# Recognition of MoaC by a nanobody

The starting design was a 117-residue nanobody with no reliably modelled placement on its target, the probable cyclic pyranopterin monophosphate synthase (MoaC) of Pyrobaculum aerophilum. Every structure described here, like every gain, loss or unchanged outcome, was computed rather than measured.

Target sequence: MIVDISKKPDVFRYARASANADVKKCNTAVAAKAATVASRYLPFLHPLPLSATAWCKDGKFYVEGIAHWQTGVEMDVLFGVLVGLLGSGAVKIENLRVEIKQKQTTPPIIENVNTSEAPITREGDLVASAYGRMKVVNLDIVKNPVEKGHPIYAAQTAAALNAKRLCELLGGPCPSVQHFKIEIITSDSVEVRTFIKARDITPAPEALFSAGVALLTIWDMIKKYEKDENGQYPYTYISELHLD

Starting nanobody: EVQLVESGGGLVQPGGSLTLSCAASGFTFSSYWLAWYRQAPGKKRELVAGISSGGDTLYMDSVKGRFTISRDNAKNSVYLQMNSLRAEDTAVYYCAAEYGESYIDYWGQGTLVTVSS

Co-folded model of the target and the binder:
């Protein structure tokens, strides 16, 4: 279910997300674009008119976003970081998190930064597997139906659809997916493992993307329960996301 | 002016029962998600139970089978029936209301529940 927000007022919404990754060149253009279209990929996310900026500093990748709208922008900027890092050739991503989110009555300031692009090369094995782990406060909620639906079943579906859709965001040659498998388990955290076979080109970026999308779908579905009293996520983040 | 006013807190022995009430005003109560949170000394504020506008309930594992959340839209009130109380249930209990899925729009001031022998 996409939750009814028809009665919410527009206010300025700001968020900044980040992750650690070792990449040679940052694809900040892809990250900013991906954030603006995140609702096309995360199935329960409300569309909104986002302005986004991305940058790298000291081994971290950042996306920040602003909208004058009814809903927050934290899931959109998280998605922007994920796609931006995949567009930068990352094979290991750590601590994908919301650094801050805010709502306010006056416009926040986002500085323009130069954008950069990098083409993705698709050398590697035609079979790929990825692992992801997300820390959450409320593991019980992940195991049960919520207002939006069942988090695990929704994440499995979202991941399968998105395994075929990363090229819409990155461009370049696309793997023809021949097999996709996902496992999601709850231990002391939410853990995901994806497995993809493809024809002709490596699906390694798609293995990471589908794992990340599964975790972000769960996060989006449980986010009202994960926030602290100030509306922040001090304990909810994707701690690791990497190729096996 | 939006108000959420909790009542019904107090001192109770282990194994006892208590009913918390939260009276709401200043917003369209029937459209809101309602919840009870609690905060023990030195601990973070945590969700206890929630109830959707449609009446769907959610409970944390620590209270499942012992606590029952309910709402009365005619009285603009949300309730928490607490049974089989334990020392670890000692906390300040807060009523919370949220529309949509952003974050809590309104908080109450809290009511203290102390479970001790």
């Amino acid at each position: 279910m996409i939750v009814d927000i028809s009665k919410k007022p527009d206010v300025f919404r700001y968020a900044r997300a980040s992750a650690n990754a070792d990449v040679k060149k940052c694809n900040t253009a892809v990250a900013a674009k991906a954030a603006t279209v995140a609702s096309r990929y995360l199935p329960f996310l409300h569309p909104l008119p986002l302005s986004a900026t991305a940058w790298c500093k000291d081994g971290k990748f950042y996306v920040e976003g602003i909208a004058h709208w009814q809903t927050g922008v934290e899931m959109d900027v998280l998605f922007g970081v994920l796609v931006g890092l995949l567009g930068s050739g990352a094979v290991k991503i750590e601590n994908l998190r919301v650094e801050i989110k805010q709502k306010q009555t006056t416009p926040p300031i986002i500085e323009n930064v130069n954008t950069s692009e990098a083409p993705i090369t698709r050398e590697g094995d035609l079979v790929a597997s990825a692992y992801g782990r997300m820390k959450v406060v409320n593991l019980d909620i992940v195991k049960n139906p919520v207002e939006k639906g069942h988090p695990i079943y929704a994440a499995q579906t979202a991941a399968a659809l998105n395994a075929k859709r990363l090229c819409e965001l990155l461009g370049g040659p696309c793997p023809s997916v021949q097999h996709f498998k996902i496992e999601i388990i709850t231990s002391d955290s939410v853990e995901v493992r994806t497995f993809i076979k493809a024809r002709d080109i490596t699906p390694a970026p798609e293995a990471l993307f589908s794992a990340g999308v599964a975790l972000l779908t769960i996060w989006d579905m449980i986010k009202k329960y994960e926030k602290d009293e100030n509306g922040q996520y001090p304990y909810t983040y994707i701690s690791e996301l990497h190729l096996d | 002016e939006v108000q959420l006013v909790e009542s019904g807190g107090g001192l109770v022995q282990p194994g006892g029962s208590l009913t918390l009430s939260c009276a709401a005003s200043g917003f369209t109560f029937s459209s809101y998600w309602l919840a009870w949170y609690r905060q023990a000394p030195g601990k973070k504020r945590e969700l206890v139970a929630g109830i959707s506008s449609g009446g769907d309930t959610l409970y944390m594992d620590s209270v499942k089978g012992r606590f029952t959340i309910s709402r009365d839209n005619a009285k603009n009130s949300v309730y928490l029936q607490m049974n089989s109380l334990r020392a670890e249930d000692t906390a300040v209990y807060y009523c919370a209301a949220e529309y949509g899925e952003s974050y809590i729009d309104y908080w109450g001031q809290g009511t203290l529940v102390t479970v001790s022998s």

Numbering runs sequentially along each chain, without an antibody scheme. Each variant introduced replacements into the best nanobody so far, the working design, and was compared with it.

## 1. Positions 99 and 101

The variant with Y99→D and E101→W, both in CDR3, was predicted to bind as poorly as the start. Neither had a dependable placement from which to read contacts, and the starting design was retained.

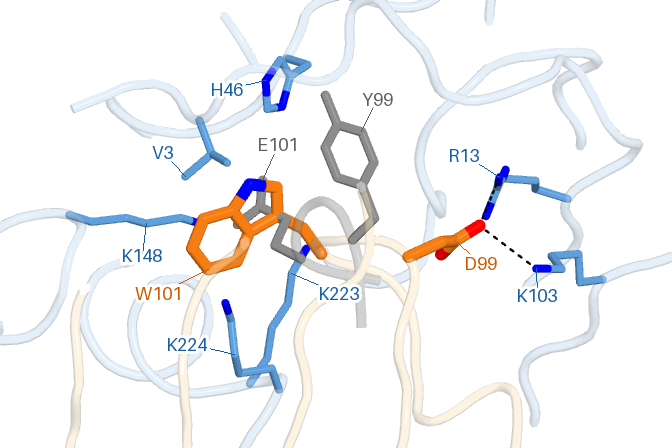
Y99→D and E101→W are shown with old side chains gray, new ones orange, and target residues, including R13, K148 and K223, blue. Only one of the repeated predictions is pictured each time, with dashes for its possible hydrogen bonds; the discussion ignores those that don't recur across predictions.

## 2. Positions 101 and 103

With E101→Y and Y103→E in CDR3, predicted binding remained equally weak. Exchanging the acidic and aromatic side chains left the placement unresolved, and neither replacement was kept.

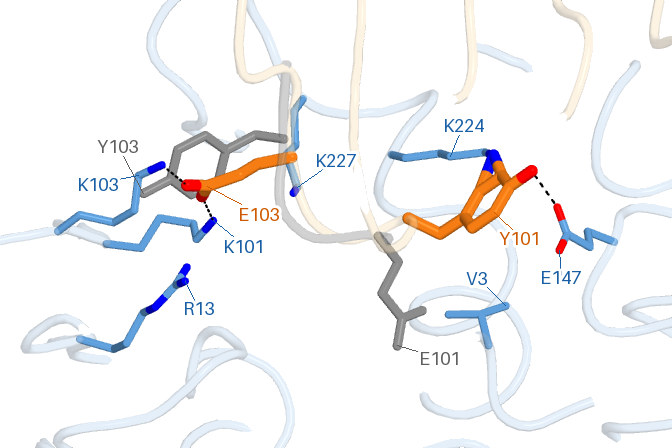
E101→Y and Y103→E are shown with target K101, K103, K224 and K227.

## 3. Positions 101 and 102

In the E101→D, S102→E variant, predicted recognition improved. A defined interface emerged, with CDR3 among basic side chains. Binder D101 formed salt bridges with target K148 and K223 and rested against V3, although close to the like-charged D220. Binder E102 paired with target K8, R13 and K103. Charge complementarity probably favored this arrangement, and both replacements entered the working design.

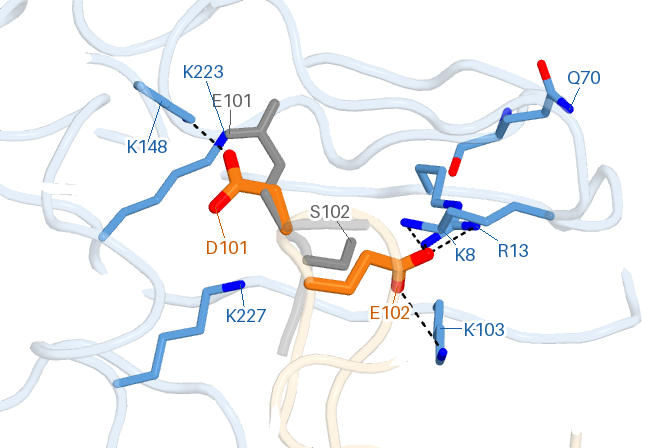
E101→D and S102→E are shown with target K8, R13, K148 and K223.

## 4. Position 56

The binder with D56→Y in CDR2 was predicted to outbind the working design. The aspartate had made no lasting contact. Tyrosine lay along target loop residues P145, V146 and E147 and hydrogen-bonded to the P145 backbone, suggesting that its reach and broad ring recruited additional surface. It was carried forward.

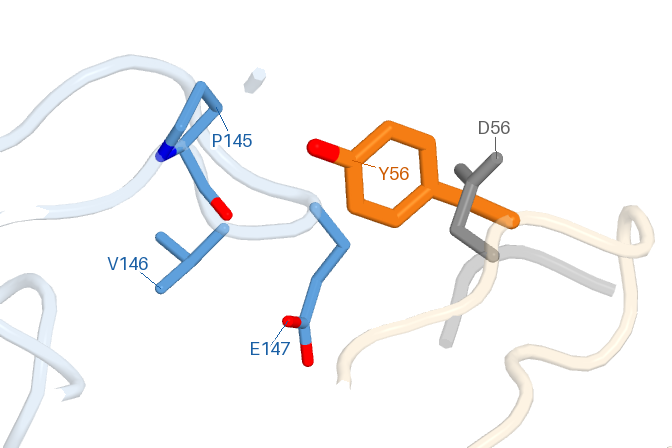
D56→Y is shown with target P145, V146 and E147.

## 5. Positions 56, 99 and 102

For the Y56→D, Y99→W, E102→S variant, the modelled interface was far worse, and no reliable placement survived. Previously, binder Y56 had met the target's P145 loop, binder Y99 had lain against target I5, K7 and K8, and binder E102 had paired with target K8, R13 and K227. Disturbing these sites together probably removed too much support, and the variant was discarded.

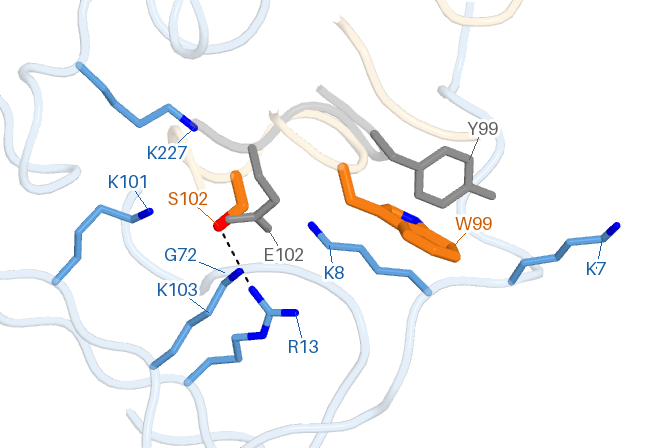
Y99→W and E102→S are shown with target K7, K8, R13 and K227.

## 6. Positions 56, 58 and 102

With Y56→D, L58→W and E102→S, predicted binding strength shrank sharply. The placement again became uncertain. Besides losing the tyrosine and glutamate, this variant put a bulky indole in CDR2 where leucine had touched target Y225, possibly crowding the site. It was set aside.

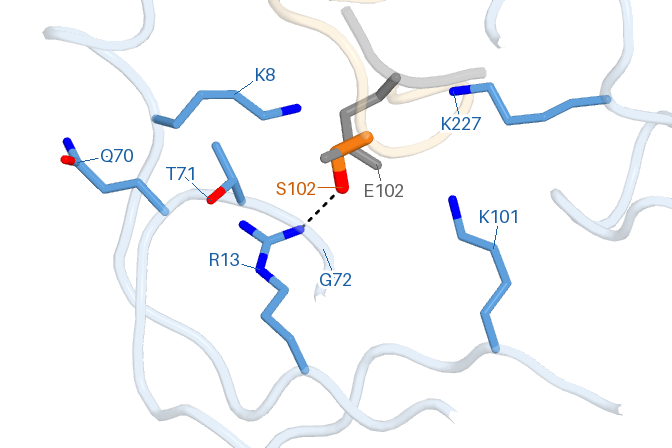
E102→S is shown with target K8, R13 and K227.

## 7. Positions 56, 58 and 102

In the Y56→S, L58→F, E102→S variant, predicted recognition was poorer than in the working design. Binder F58 fitted against target I141 and Y225, but binder S56 made no stable contact, and S102 offered hydrogen bonds in place of salt bridges. Gains elsewhere, including a bridge from binder E98 to target K227, apparently did not compensate. Nothing was kept.

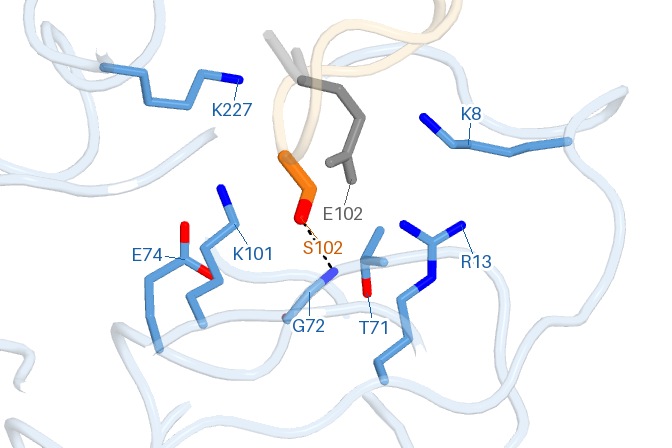
E102→S is shown with target G72, K101 and K227.

## 8. Positions 56 and 102

The binder with Y56→D and E102→S was predicted to underperform the working design and was dropped. Binder D56 lost the target loop, while S102 only grazed target K8, K224 and K227.

This variant nevertheless held a defined placement. Variants 5 and 6 differed from it only by Y99→W and L58→W, respectively, implicating each tryptophan in those larger losses.

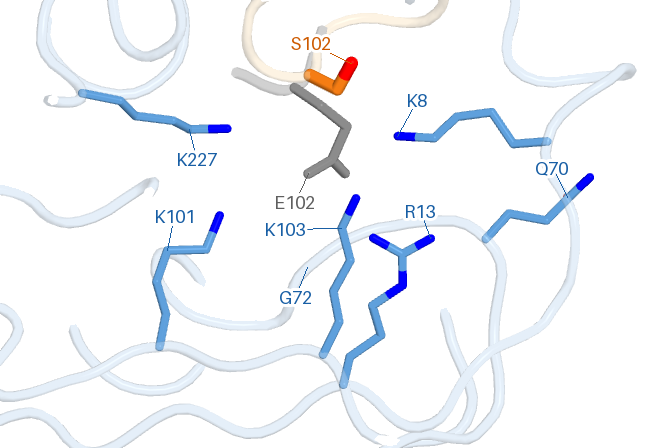
E102→S is shown with target K8, R13, K103 and K227.

## 9. Positions 52 and 58

For the S52→H, L58→V variant, the modelled interface was far better. Where serine had lacked a steady partner, binder H52 hydrogen-bonded to target E147 and Y225 and leaned against K224. Binder V58 preserved contact with target Y225 and added I141. CDR2 appeared to fit these helical residues more closely, although contacts also shifted elsewhere and neither replacement could be credited alone. Both were adopted.

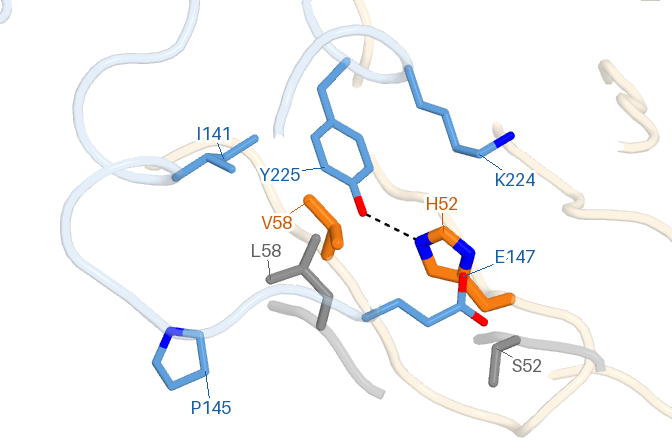
S52→H and L58→V are shown with target I141, E147, K224 and Y225.

## 10. Position 61

With the framework replacement D61→K, predicted binding strength grew. Both side chains touched target D140, but aspartate had placed a negative charge beside it. Lysine formed no salt bridge, so relief of repulsion was the likely benefit. It joined the working design.

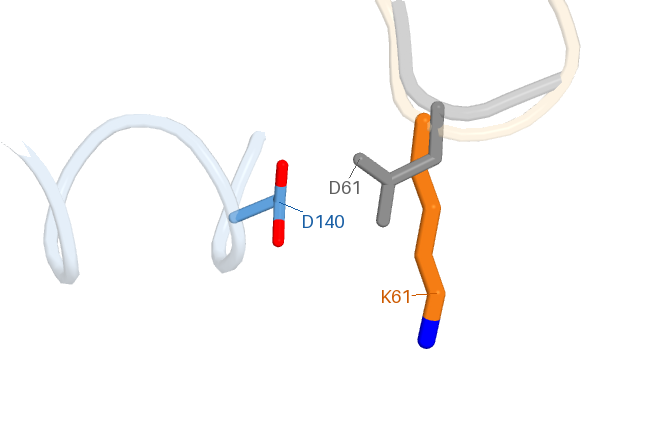
D61→K is shown with target D140.

## 11. Position 102

In the E102→D variant, predicted recognition was probably poorer. Aspartate maintained the salt bridges to target K8 and R13 but lost packing against T71 and G72 and the hydrogen bond to the G72 backbone, plausibly because it is one methylene shorter. Binder Y56 also lost part of its loop contact. Glutamate was retained.

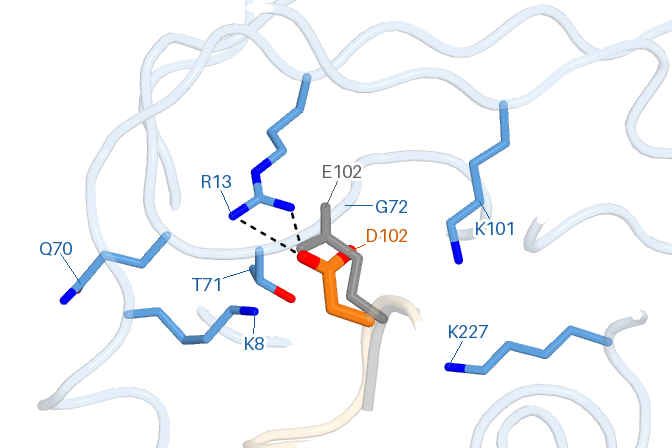
E102→D is shown with target K8, R13, T71 and G72.

## 12. Positions 33, 50 and 101

The binder with W33→D, G50→Y and D101→E was predicted to outbind the working design slightly. Binder Y50 in CDR2 took over the packing against target K224 and Y225 from binder W33 in CDR1, while the new D33 formed a salt bridge with that lysine. Binder E101 kept the bridge to target K148 and added one to K223.

Both new acids lay near like charges, target E147 and D220 respectively, and binder E98 lost its bridge to target K224, perhaps limiting the gain. All three replacements were kept.

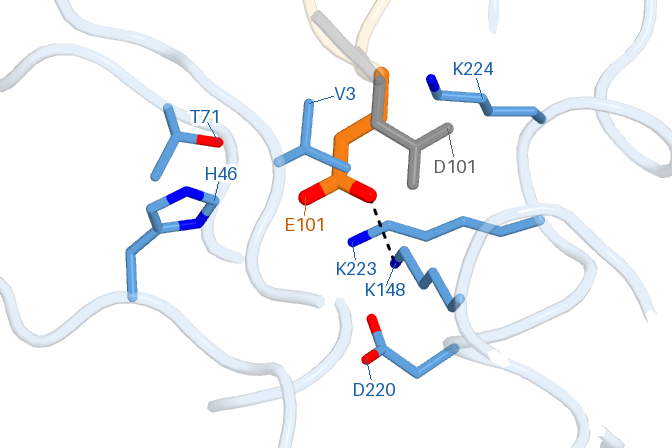
D101→E is shown with target K148, D220 and K223.

## 13. Position 103

For the Y103→G variant, the modelled interface was worse. This CDR3 tyrosine had hydrogen-bonded to the backbone of target K101 and Q102 and nestled among K101, K103, N230 and G231. Glycine merely brushed target K227. Vacating that surface probably outweighed new hydrogen bonds elsewhere, and tyrosine stayed.

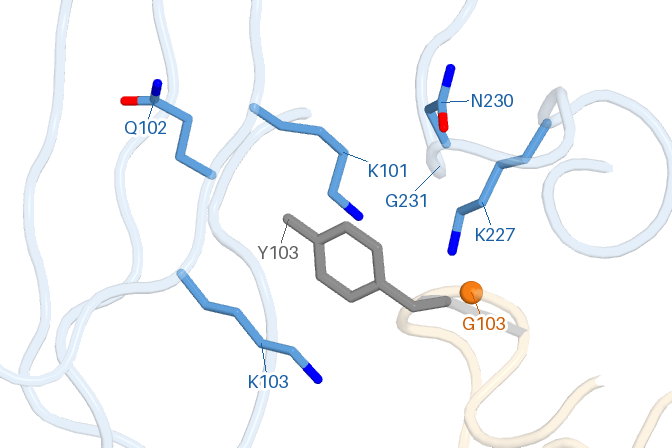
Y103→G is shown with target K101, Q102, K103 and N230.

## 14. Positions 52 and 102

With H52→S and E102→D, predicted binding strength probably shrank. Binder S52 still hydrogen-bonded to target E147 but no longer reached K224 or Y225. Binder D102 again held its salt bridges while losing target T71 and G72. Reduced packing may have contributed, and the working design stood.

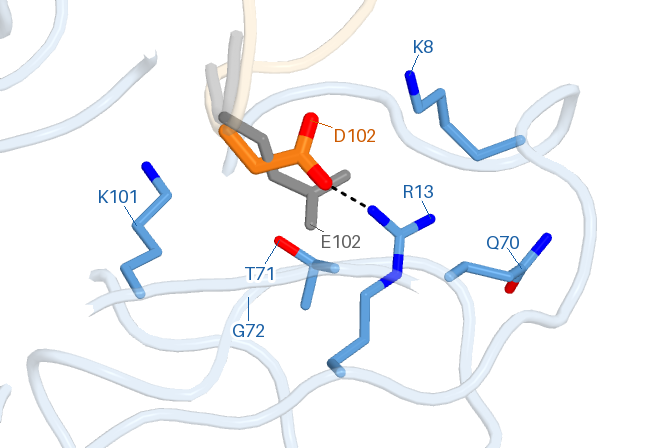
E102→D is shown with target R13, T71, G72 and K101.

## 15. Positions 52, 56 and 102

In the H52→S, Y56→S, E102→D variant, predicted recognition was about equal to that of the working design, which was retained. Binder S52 touched and hydrogen-bonded to target E147, binder S56 gave up target P145 and V146, and binder D102 behaved as before. The contacts did not explain why these losses were tolerated.

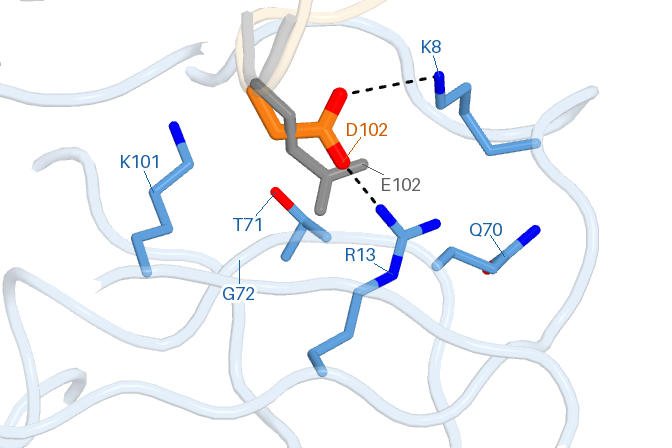
E102→D is shown with target K8, R13 and K101.

## 16. Positions 50, 59 and 102

The binder with Y50→I, Y59→A and E102→N was predicted to underperform the working design and was not adopted. Binder I50 still covered target K224 and Y225, and binder A59 gave up only a glancing contact with target I141. Neutral N102 in the binder hydrogen-bonded to target T71 and G72 but lacked the bridges to K8 and R13. Lost charge pairing was a plausible cause, though not isolated.

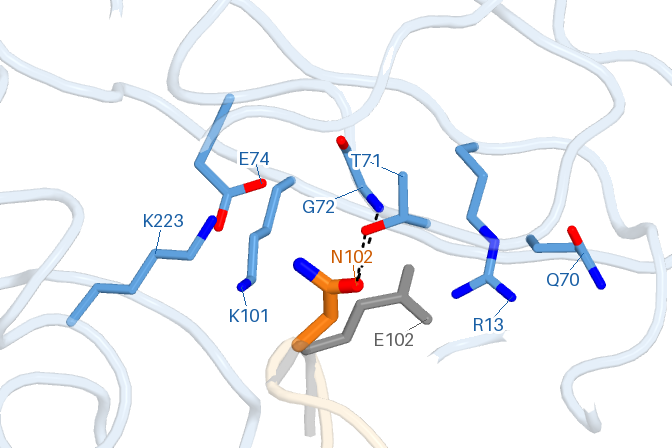
E102→N is shown with target R13, T71 and G72.

## The final design and the target's preferences

The best design was variant 12, predicted to bind far better than the start and with a well-defined interface. It carried W33→D, G50→Y, S52→H, D56→Y, L58→V, D61→K and S102→E, position 101 having returned to glutamate.

Final nanobody: EVQLVESGGGLVQPGGSLTLSCAASGFTFSSYDLAWYRQAPGKKRELVAYIHSGGYTVYMKSVKGRFTISRDNAKNSVYLQMNSLRAEDTAVYYCAAEYGEEYIDYWGQGTLVTVSS

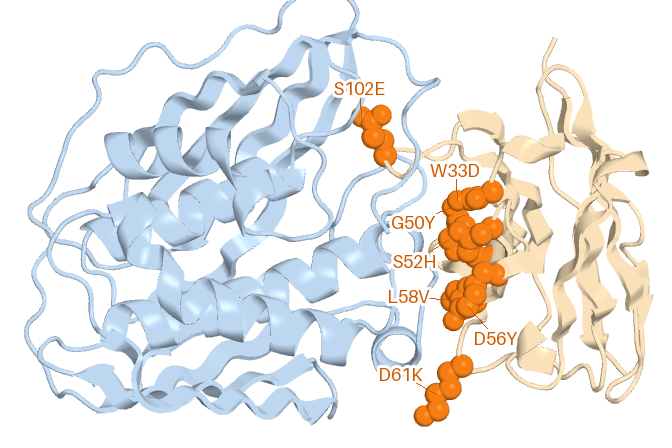
The final complex is shown with the target pale blue, the binder pale orange and side chains differing from the start as orange spheres.

The predictions favored an acidic CDR3 flanked by tyrosines. An acid at binder position 101 met target K148 and K223, and another at 102, probably best as glutamate, met target K8 and R13. Binder Y99 and Y103 combined ring packing with hydrogen bonds to the target backbone.

Around target K224 and Y225, the favored binder combination was D33, Y50, H52 and a compact V58. Binder Y56 covered the target's P145 loop, and lysine at binder position 61 suited target D140. The preferences at 52 and 56 were not absolute, since serines at both were tolerated alongside binder D102.

The predictions argued against tryptophan at binder positions 58 or 99, aspartate at 61 and glycine at 103. Every variant that removed the charge at 102 also fared worse, although each carried other replacements.